Designing a minibinder against a bacterial DUF4160 protein

The target was a bacterial DUF4160 domain-containing protein, or possibly one domain of it. Its site consisted mainly of a loop and the adjoining helix, where hydrophobic side chains lay among positively charged ones.

Target sequence: MPRISMFFGIVVYMYYDDHKPPHFHASYEGLEAMFDFEGNLIKGFMLIRAQKLIKEWCSLHKKELKENWESARESKPLNWVEPLR

Starting binder, 93 residues: SAAFAAADANSPERRKLIEEFEEYVDLYAAIEEKIERGGGKYSESEIYRLYDEADRIFREIVARLQALEENSEDVEDEFQEAYNEMQRKLDEQ

Here is the predicted structure of the unmutated complex.
């Protein structure tokens, strides 16, 4: 699974050919969760402080997240998204 | 409490974990309120210490849920809905 960003110890990544609504995954401090492109938690669990950072990051990069999702469904290379701050 | 009181009858362990999540969410909200009302009186190290206990409790809850999940996907779905509801309440503040 390709990583698409990393900031403050949070690793963000997407899977190719994923069946669920558009989403990404993030891991932090041994926790992993799936998020929509608004930064709302869909499945899994995340520390609240990390979720707030992820939501802020989503607000800045929603277009890039959508583009990466479409590339992942087409088995095309994903682009690195600018880390938060 | 009302959310998990309506939960399925097969999940006393699930209900206990959901209750602990609810307590964690209340604890987290209280920490944020305390820092806000302090008006900058807490140092960065004091702020980190305030969150450390809450974060430790949360990681333990998740570990216990994951041990149950090996045997039931329904446990994870129910717990997920309770967690999402509590997160929405925190965001409204």
């Amino acid at each position: 699974m390709p990583r698409i960003s990393m900031f403050f110890g949070i690793v963000v990544y997407m899977y190719y050919d994923d069946h669920k609504p558009p989403h990404f995954h993030a891991s932090y401090e041994g926790l992993e969760a799936m998020f929509d492109f608004e930064g709302n938690l869909i499945k899994g669990f995340m520390l609240i402080r990390a979720q707030k950072l992820i939501k802020e990051w989503c607000s800045l990069h929603k277009k890039e997240l959508k583009e990466n999702w479409e590339s992942a469904r087409e088995s095309k290379p994903l682009n690195w998204v600018e880390p938060l701050r | 409490s009302a959310a998990f009181a309506a939960a399925d009858a097969n999940s006393p362990e699930r209900r206990k974990l959901i209750e602990e999540f609810e307590e964690y969410v209340d604890l987290y909200a209280a920490i944020e309120e305390k820092i806000e009302r302090g008006g900058g009186k807490y140092s960065e190290s004091e702020i980190y210490r305030l969150y450390d206990e809450a974060d430790r409790i949360f990681r333990e809850i998740v570990a216990r849920l994951q041990a149950l999940e090996e045997n039931s996907e329904d446990v994870e779905d129910e717990f997920q809905e309770a967690y999402n509801e509590m997160q929405r309440k925190l965001d409204e503040q």

All structures and binding effects described here were predicted by computation, and none was measured.

Binder helix 2 faced target Ile48, Arg49 and Lys52, helix 3 ran past target Phe45, Met46, Leu47 and Arg49, and helix 4 covered the target loop from Leu41 to Met46. Each variant was made from, and compared with, the best design so far, called the baseline.

The first substitution, Gln80Ser, shortened a helix 4 residue that lay against target Leu41 and Ile42. In its presence, predicted binding appeared enhanced, and the variant became the baseline. Ser80 kept only the Leu41 contact, but binder Asp55, Phe79 and Tyr83 gained packing against target Arg49, Leu41 and Ile48, respectively. The smaller side chain may have let the binder settle closer.

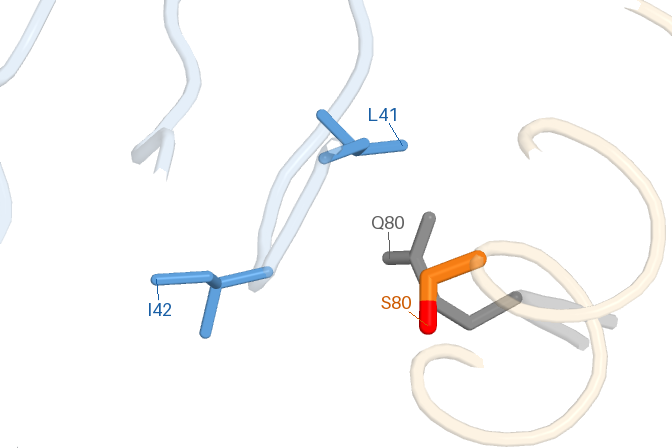
Gln80Ser beside target Leu41 and Ile42, with the old binder laid onto the new pose, the old side chain gray, the new one orange and target residues blue. Each close-up shows one of several predicted models, with close polar atoms joined by dashes; the description keeps to bonds found in a majority of the models.

Next came Glu60Ala, at a helix 3 position with no lasting target contact. It did not change predicted binding appreciably and was not kept. Alanine also stayed clear of the target, which probably explained the tolerance, although binder Tyr83 lost a hydrogen bond to the backbone of target Leu47.

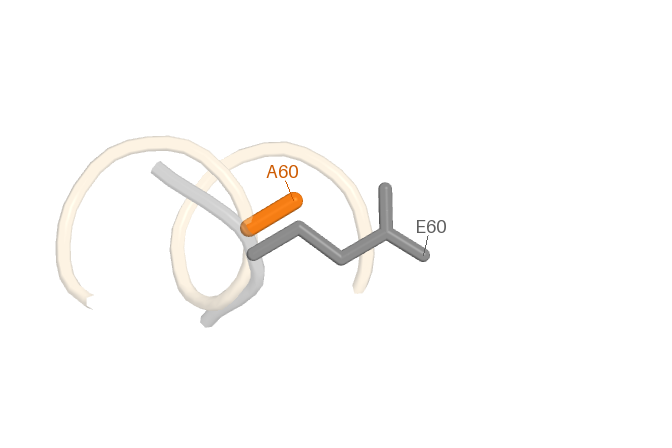
Glu60Ala, with no target residue near enough to be drawn.

Phe21Met, Tyr28Ala, Phe79Asp and Tyr83Phe altered four aromatic residues. On helix 2, Phe21 had touched target Ile48, and Tyr28 target Ile48 and Arg49. On helix 4, Phe79 had met target Leu41 and Phe45, while Tyr83 contacted target Leu41, Met46, Ile48 and Gln51 and hydrogen-bonded to the loop backbone. Predicted affinity was far lower than the baseline's, and the variant was discarded. It could not be placed reliably on the target. A charge amid hydrophobic residues, lost rings and a missing hydroxyl were all plausible causes.

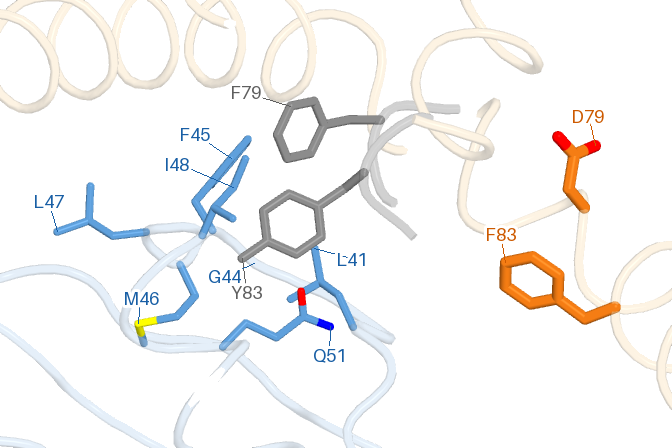
Tyr83Phe and Phe79Asp laid onto the earlier design's pose, with target Leu41, Gly44 through Ile48, and Gln51.

Tyr28Phe removed only the hydroxyl from the ring beside target Ile48 and Arg49. With it in place, modelled binding stayed about level, and the baseline stood. Phe28 kept both contacts and also reached target Lys52, suggesting that the ring did the packing and the hydroxyl was dispensable.

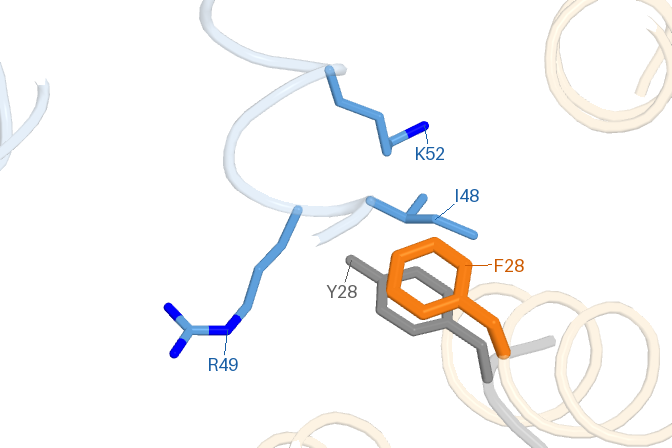
Tyr28Phe with target Ile48, Arg49 and Lys52.

Leu65Phe enlarged a helix 3 residue resting against target Phe45. There was reason to expect neither stronger nor weaker binding, so leucine stayed. The new ring met the same target residue, and its extra bulk apparently added little.

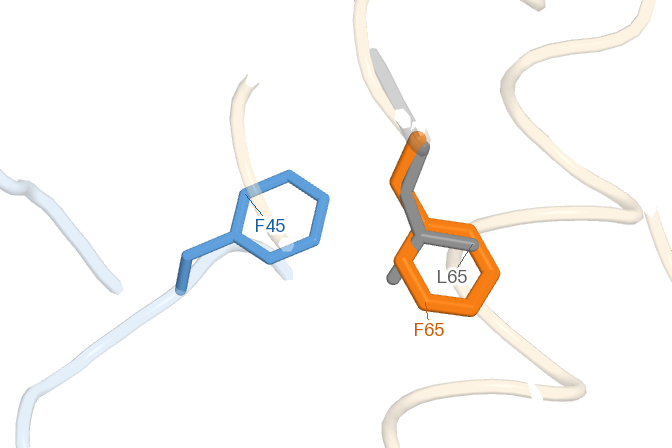
Leu65Phe beside target Phe45.

Another variant combined Phe21His, Arg59Lys, Phe79Leu and Tyr83Gln. The three aromatics had covered the target loop and Ile48, while Arg59 on helix 3 touched target Leu31 and held target Glu29 through a salt bridge and a backbone hydrogen bond. Swapped into the baseline, the set severely impaired predicted binding and was dropped. No dependable bound arrangement emerged. Reduced hydrophobic packing was a likely cause, but no single substitution could be blamed.

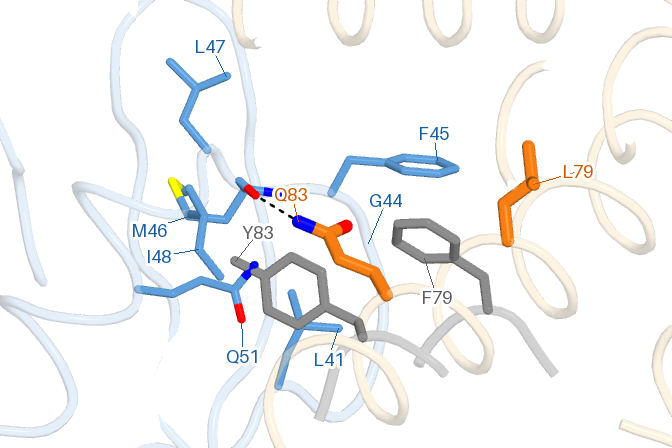
Tyr83Gln and Phe79Leu with target Leu41, Gly44 through Ile48, and Gln51.

Tyr51Asp replaced a helix 3 ring that lay against target Arg49. In its presence, computed binding appeared diminished, and tyrosine was retained. Asp51 only grazed the arginine, and binder Asp55 lost its packing there too. Despite its complementary charge, aspartate was probably too short to replace the broad surface that a ring offers an arginine.

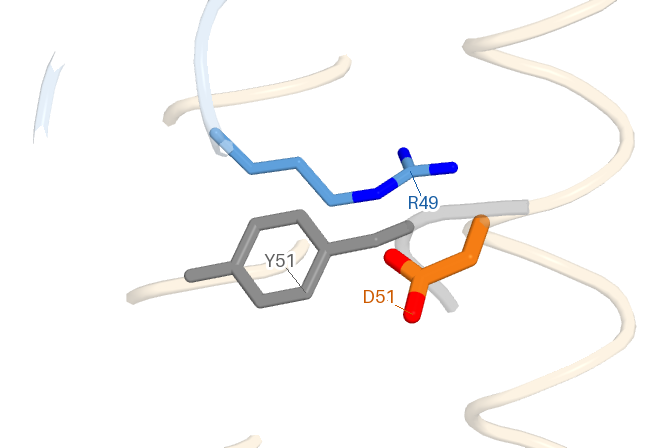
Tyr51Asp beside target Arg49.

Leu27Asn, Tyr48Asp, Gln66Lys and Asn84Arg came together. Binder Leu27 and Tyr48 had no regular partners on the target, Gln66 touched target Phe45, and Asn84 met target Asn40 and Leu41, hydrogen-bonding to the latter's backbone. The set made little difference to predicted binding and was not adopted. Asn27 stayed clear, Asp48 brushed target Arg49, and Lys66 still met Phe45. Arg84 touched target Leu41 and bonded to the backbone of Ile42 instead. Binder Asp55, Phe79 and Tyr83 lost some contact, so gains and losses may have cancelled.

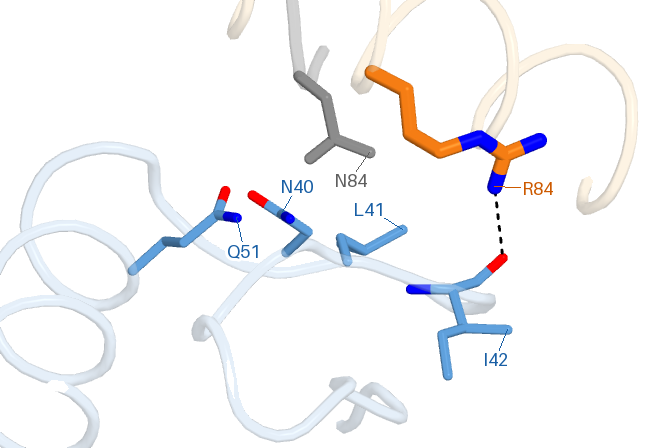
Asn84Arg with target Asn40, Leu41, Ile42 and Gln51.

Gln66Leu made a helix 3 neighbor of target Phe45 hydrophobic. Predicted affinity was similar to the baseline's, and glutamine stayed. Leucine touched the same ring, as glutamine and lysine had, suggesting that this contact asked little of the side chain's chemistry.

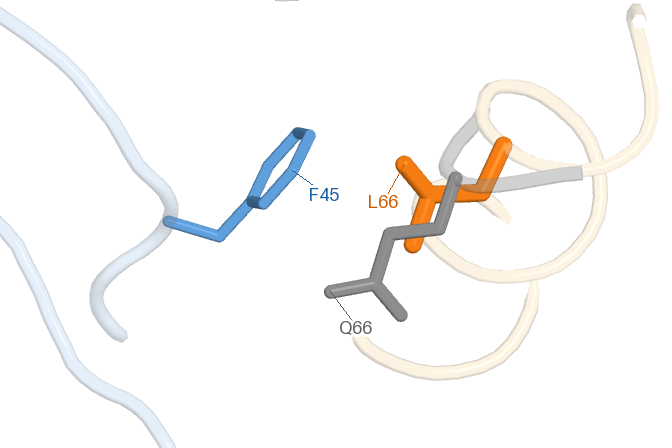
Gln66Leu beside target Phe45.

Phe79Val exchanged the helix 4 ring against target Leu41 and Phe45 for a small branched side chain. With it in place, modelled binding fell sharply, and the variant was rejected. Its position on the target was too uncertain to assign contacts. Because valine is also hydrophobic, the loss pointed to size or shape, although its poorer fit in helices may have contributed.

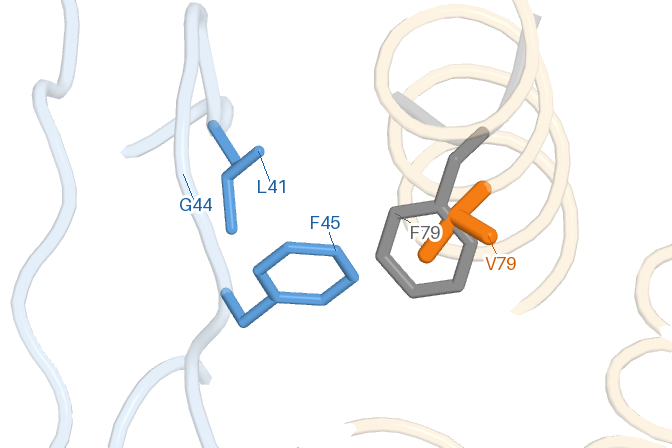
Phe79Val with target Leu41, Gly44 and Phe45.

Tyr51Pro, Leu65Ala, Gln66Arg and Tyr83Trp spanned the interface. Binder Tyr51 had met target Arg49, Leu65 and Gln66 had met target Phe45, and Tyr83 had bonded to the backbone of target Met46 and Leu47. There was reason to expect much weaker binding, and the baseline stood. No trustworthy complex was obtained. Proline may have distorted helix 3, alanine offered less packing surface, and tryptophan lacked the tyrosine hydroxyl, but these effects could not be separated.

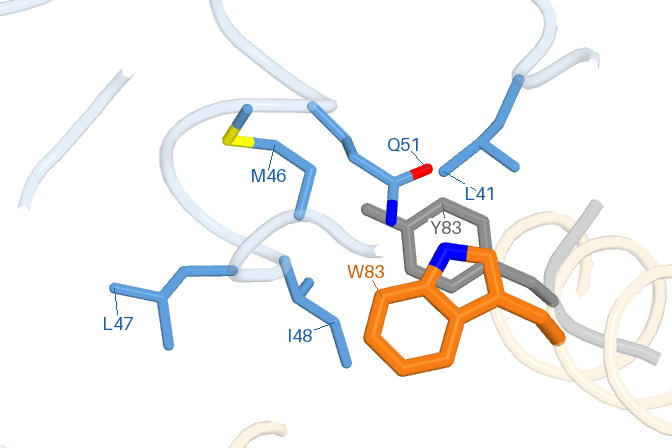
Tyr83Trp with target Leu41, Met46, Leu47, Ile48 and Gln51.

Phe79Leu put a side chain larger than valine in place of the ring touching target Leu41 and Phe45. Swapped alone into the baseline, it greatly impaired predicted binding and was discarded. Again the binder found no reliable placement. Leucine is hydrophobic and suits helices, so the ring's size and flat shape probably mattered, whether for meeting the target or supporting the binder's fold. This substitution might also have sufficed to undermine the earlier combination containing it.

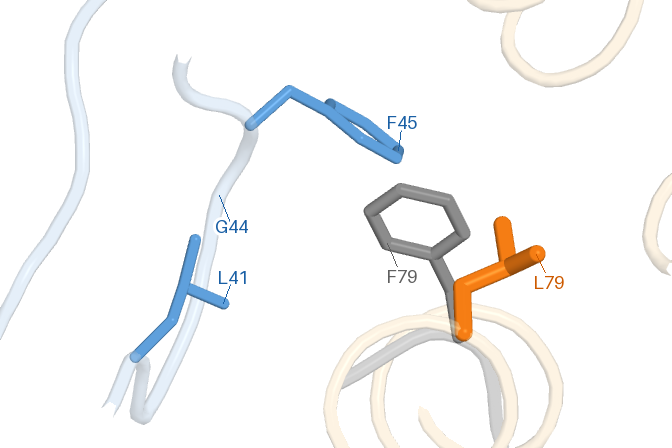
Phe79Leu with target Leu41, Gly44 and Phe45.

Tyr48Asp and Arg59Ile on helix 3 were combined with Gln87Leu and Leu90Val on helix 4. Binder Tyr48 had lacked a steady contact, Arg59 had engaged target Glu29 and Leu31, Gln87 target Gln51, and Leu90 target Ile48. In their presence, predicted binding appeared greatly enhanced, and all four substitutions entered the baseline.

Leu87 now rested against target Ile48, which Val90 no longer reached. Asp48 only brushed target Arg49, and Ile59 made glancing contact with target Glu29, Leu31 and Leu47. Elsewhere, binder Phe21 gained packing with target Phe45, Tyr24 a hydrogen bond to the backbone of target Ile48, and Asp52 a salt bridge to target Arg49, while binder Asp55, Gln66 and Glu76 lost some packing. The hydrophobic pairing at Leu87 and a broader resettling of the interface may both have helped, though no substitution was isolated.

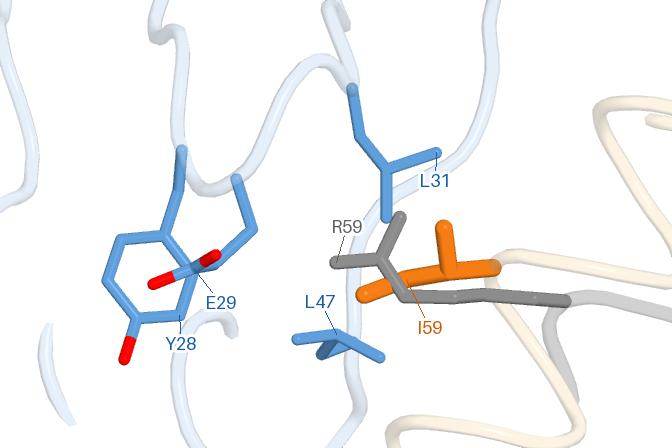
Arg59Ile with the target's Tyr28, Glu29, Leu31 and Leu47.

Then came Ile59Arg, Val62Leu, Leu65Asn and Asp77Glu. Binder Ile59 had lightly touched the patch around target Glu29, Val62 had met target Leu31 and Phe45, Leu65 had also met Phe45, and Asp77 had formed a salt bridge with target Lys43. The set hurt predicted binding badly and was dropped. Arg59 regained its backbone hydrogen bond, but Leu62 lost target Leu31, Asn65 scarcely reached target Phe45, and binder Phe21 lost that ring as well. The salt bridges from binder positions 73 and 77 also vanished. Poorer packing around target Phe45 plausibly contributed, despite new loop contacts from binder Glu76.

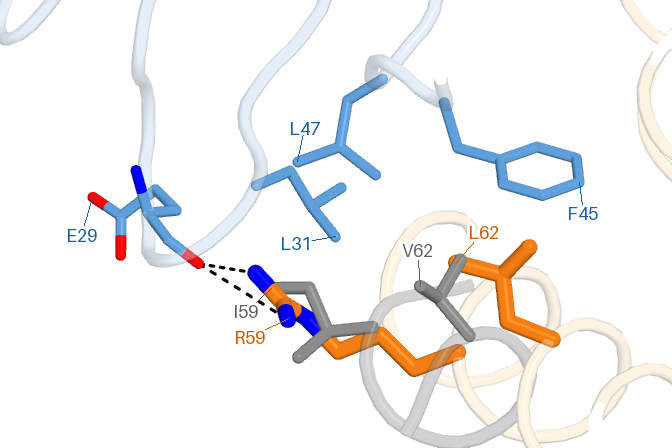
Ile59Arg and Val62Leu with target Glu29, Leu31, Phe45 and Leu47.

Tyr28Phe, Ala29Ile, Tyr51Phe and Asn84Ile each increased hydrophobicity. Binder Tyr28 had touched target Ile48 and Arg49, Tyr51 had touched Arg49, Ala29 had no steady partner, and Asn84 had bonded to the backbone of target Leu41. Predicted affinity was higher, and this variant became the baseline. Both rings kept their contacts, Phe28 added target Lys52, and Ile29 stayed off the interface. Ile84 lay against target Leu41 and Ile42, while binder Asp48 gained a salt bridge to target Arg49 and Tyr83 gained packing with target Leu41. Tyr28Phe alone had been neutral earlier, and the hydrophobic match at Ile84 was an attractive but unproven explanation.

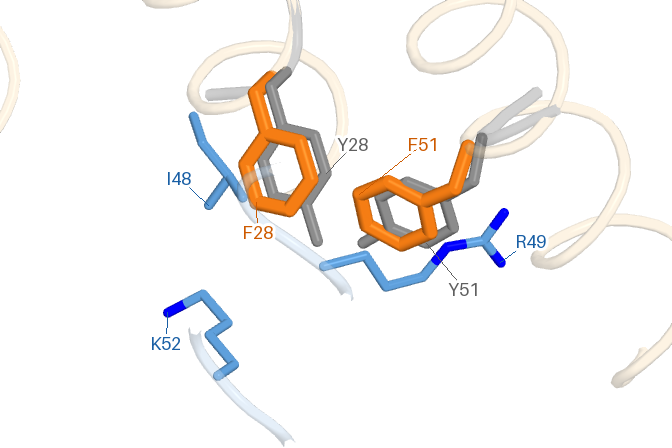
Tyr28Phe and Tyr51Phe with target Ile48, Arg49 and Lys52.

Phe21Val shortened the helix 2 residue touching target Phe45. With it in place, computed binding fell steeply, so phenylalanine stayed. Val21 made no lasting contact, binder Tyr24 lost its hold on target Ile48, and Phe28 lost target Arg49. Although binder Phe51 picked up target Ile48, the pattern suggested that the ring at position 21 helped seat helix 2.

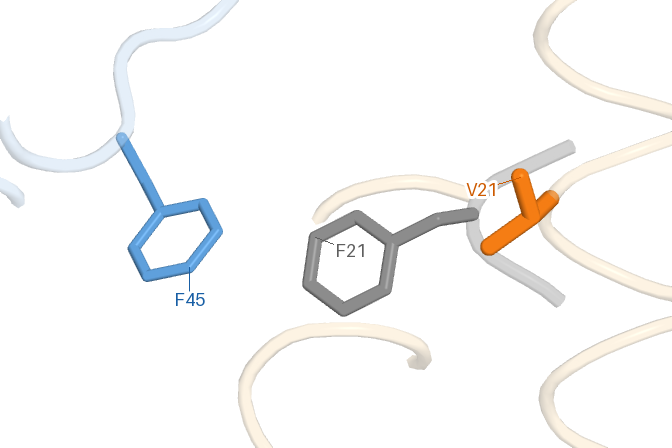
Phe21Val beside target Phe45.

Asp77Ala removed a helix 4 charge paired with target Lys43. Binding was expected to be about as strong as before, and the baseline was kept. Alanine made no steady contact, and binder Glu73 lost its bridge to the same lysine. These pairs apparently contributed little, as often happens when water competes for charged groups.

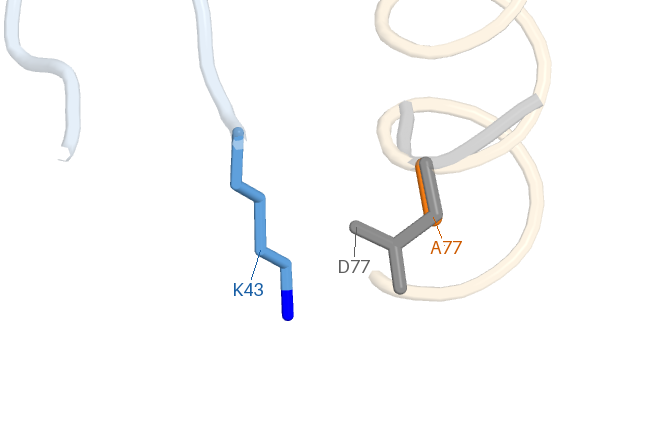
Asp77Ala beside target Lys43.

Phe21Tyr, Phe28Val, Glu32Leu and Glu73Gln were made together. Binder Phe21 had met target Phe45, and Phe28 target Ile48, Arg49 and Lys52, while Glu32 and Glu73 had formed salt bridges with target Lys52 and Lys43, respectively. Swapped into the baseline, the set strongly impaired predicted binding and was rejected. Tyr21 kept its partner, but Val28 reached only target Ile48. Leu32 touched its lysine without pairing charges, and Gln73 hardly reached its own. Binder Phe58 also lost target Met46, and Tyr83 shifted from target Leu41 to Phe45. A looser hold on the target helix was a reasonable inference, though individual effects remained unresolved.

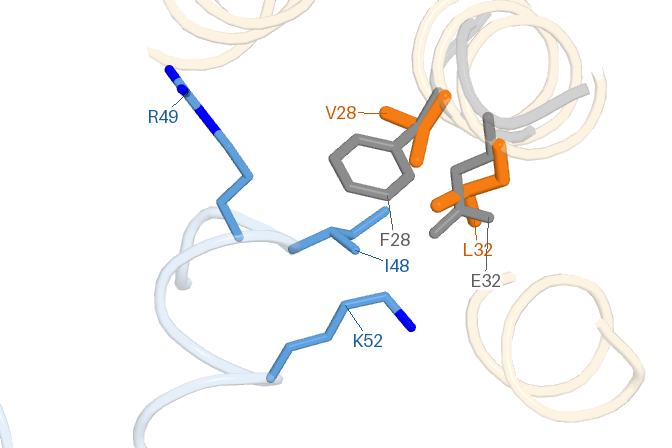
Phe28Val and Glu32Leu with target Ile48, Arg49 and Lys52.

The best design overall carried Tyr28Phe, Ala29Ile, Tyr48Asp, Tyr51Phe, Arg59Ile, Gln80Ser, Asn84Ile, Gln87Leu and Leu90Val. It was predicted to bind far better than the starting binder, with a confidently modelled interface.

Final sequence: SAAFAAADANSPERRKLIEEFEEYVDLFIAIEEKIERGGGKYSESEIDRLFDEADRIFIEIVARLQALEENSEDVEDEFSEAYIEMLRKVDEQ

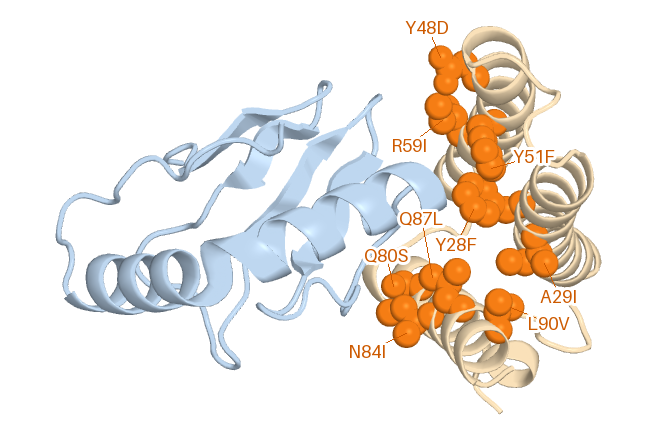
The final complex, with the target pale blue, the binder pale orange and side chains that differ from the start shown as orange spheres.

The predictions favored a hydrophobic cradle around target Phe45, built from binder Phe21, Phe58, Val62, Leu65 and Phe79, with the clearest evidence for the rings at 21 and 79. Along the target loop, they favored a small serine at binder position 80. The best design also used Tyr83 to hydrogen-bond with target Gln51 and the Met46 backbone, Ile84 to cover target Leu41 and Ile42, and Leu87 to join Tyr24 against target Ile48, though none of these was tested alone. At target Arg49 and Lys52, the favored arrangement combined binder rings at 28 and 51 with acidic residues at 32, 48, 52 and 55. Changes at binder positions 60, 66 and 77 mattered little on their own. The predictions argued against shrinking Phe21 or Phe79, against trading the ring at 51 for aspartate and, less directly, against a polar residue at 65 or a small one at 28.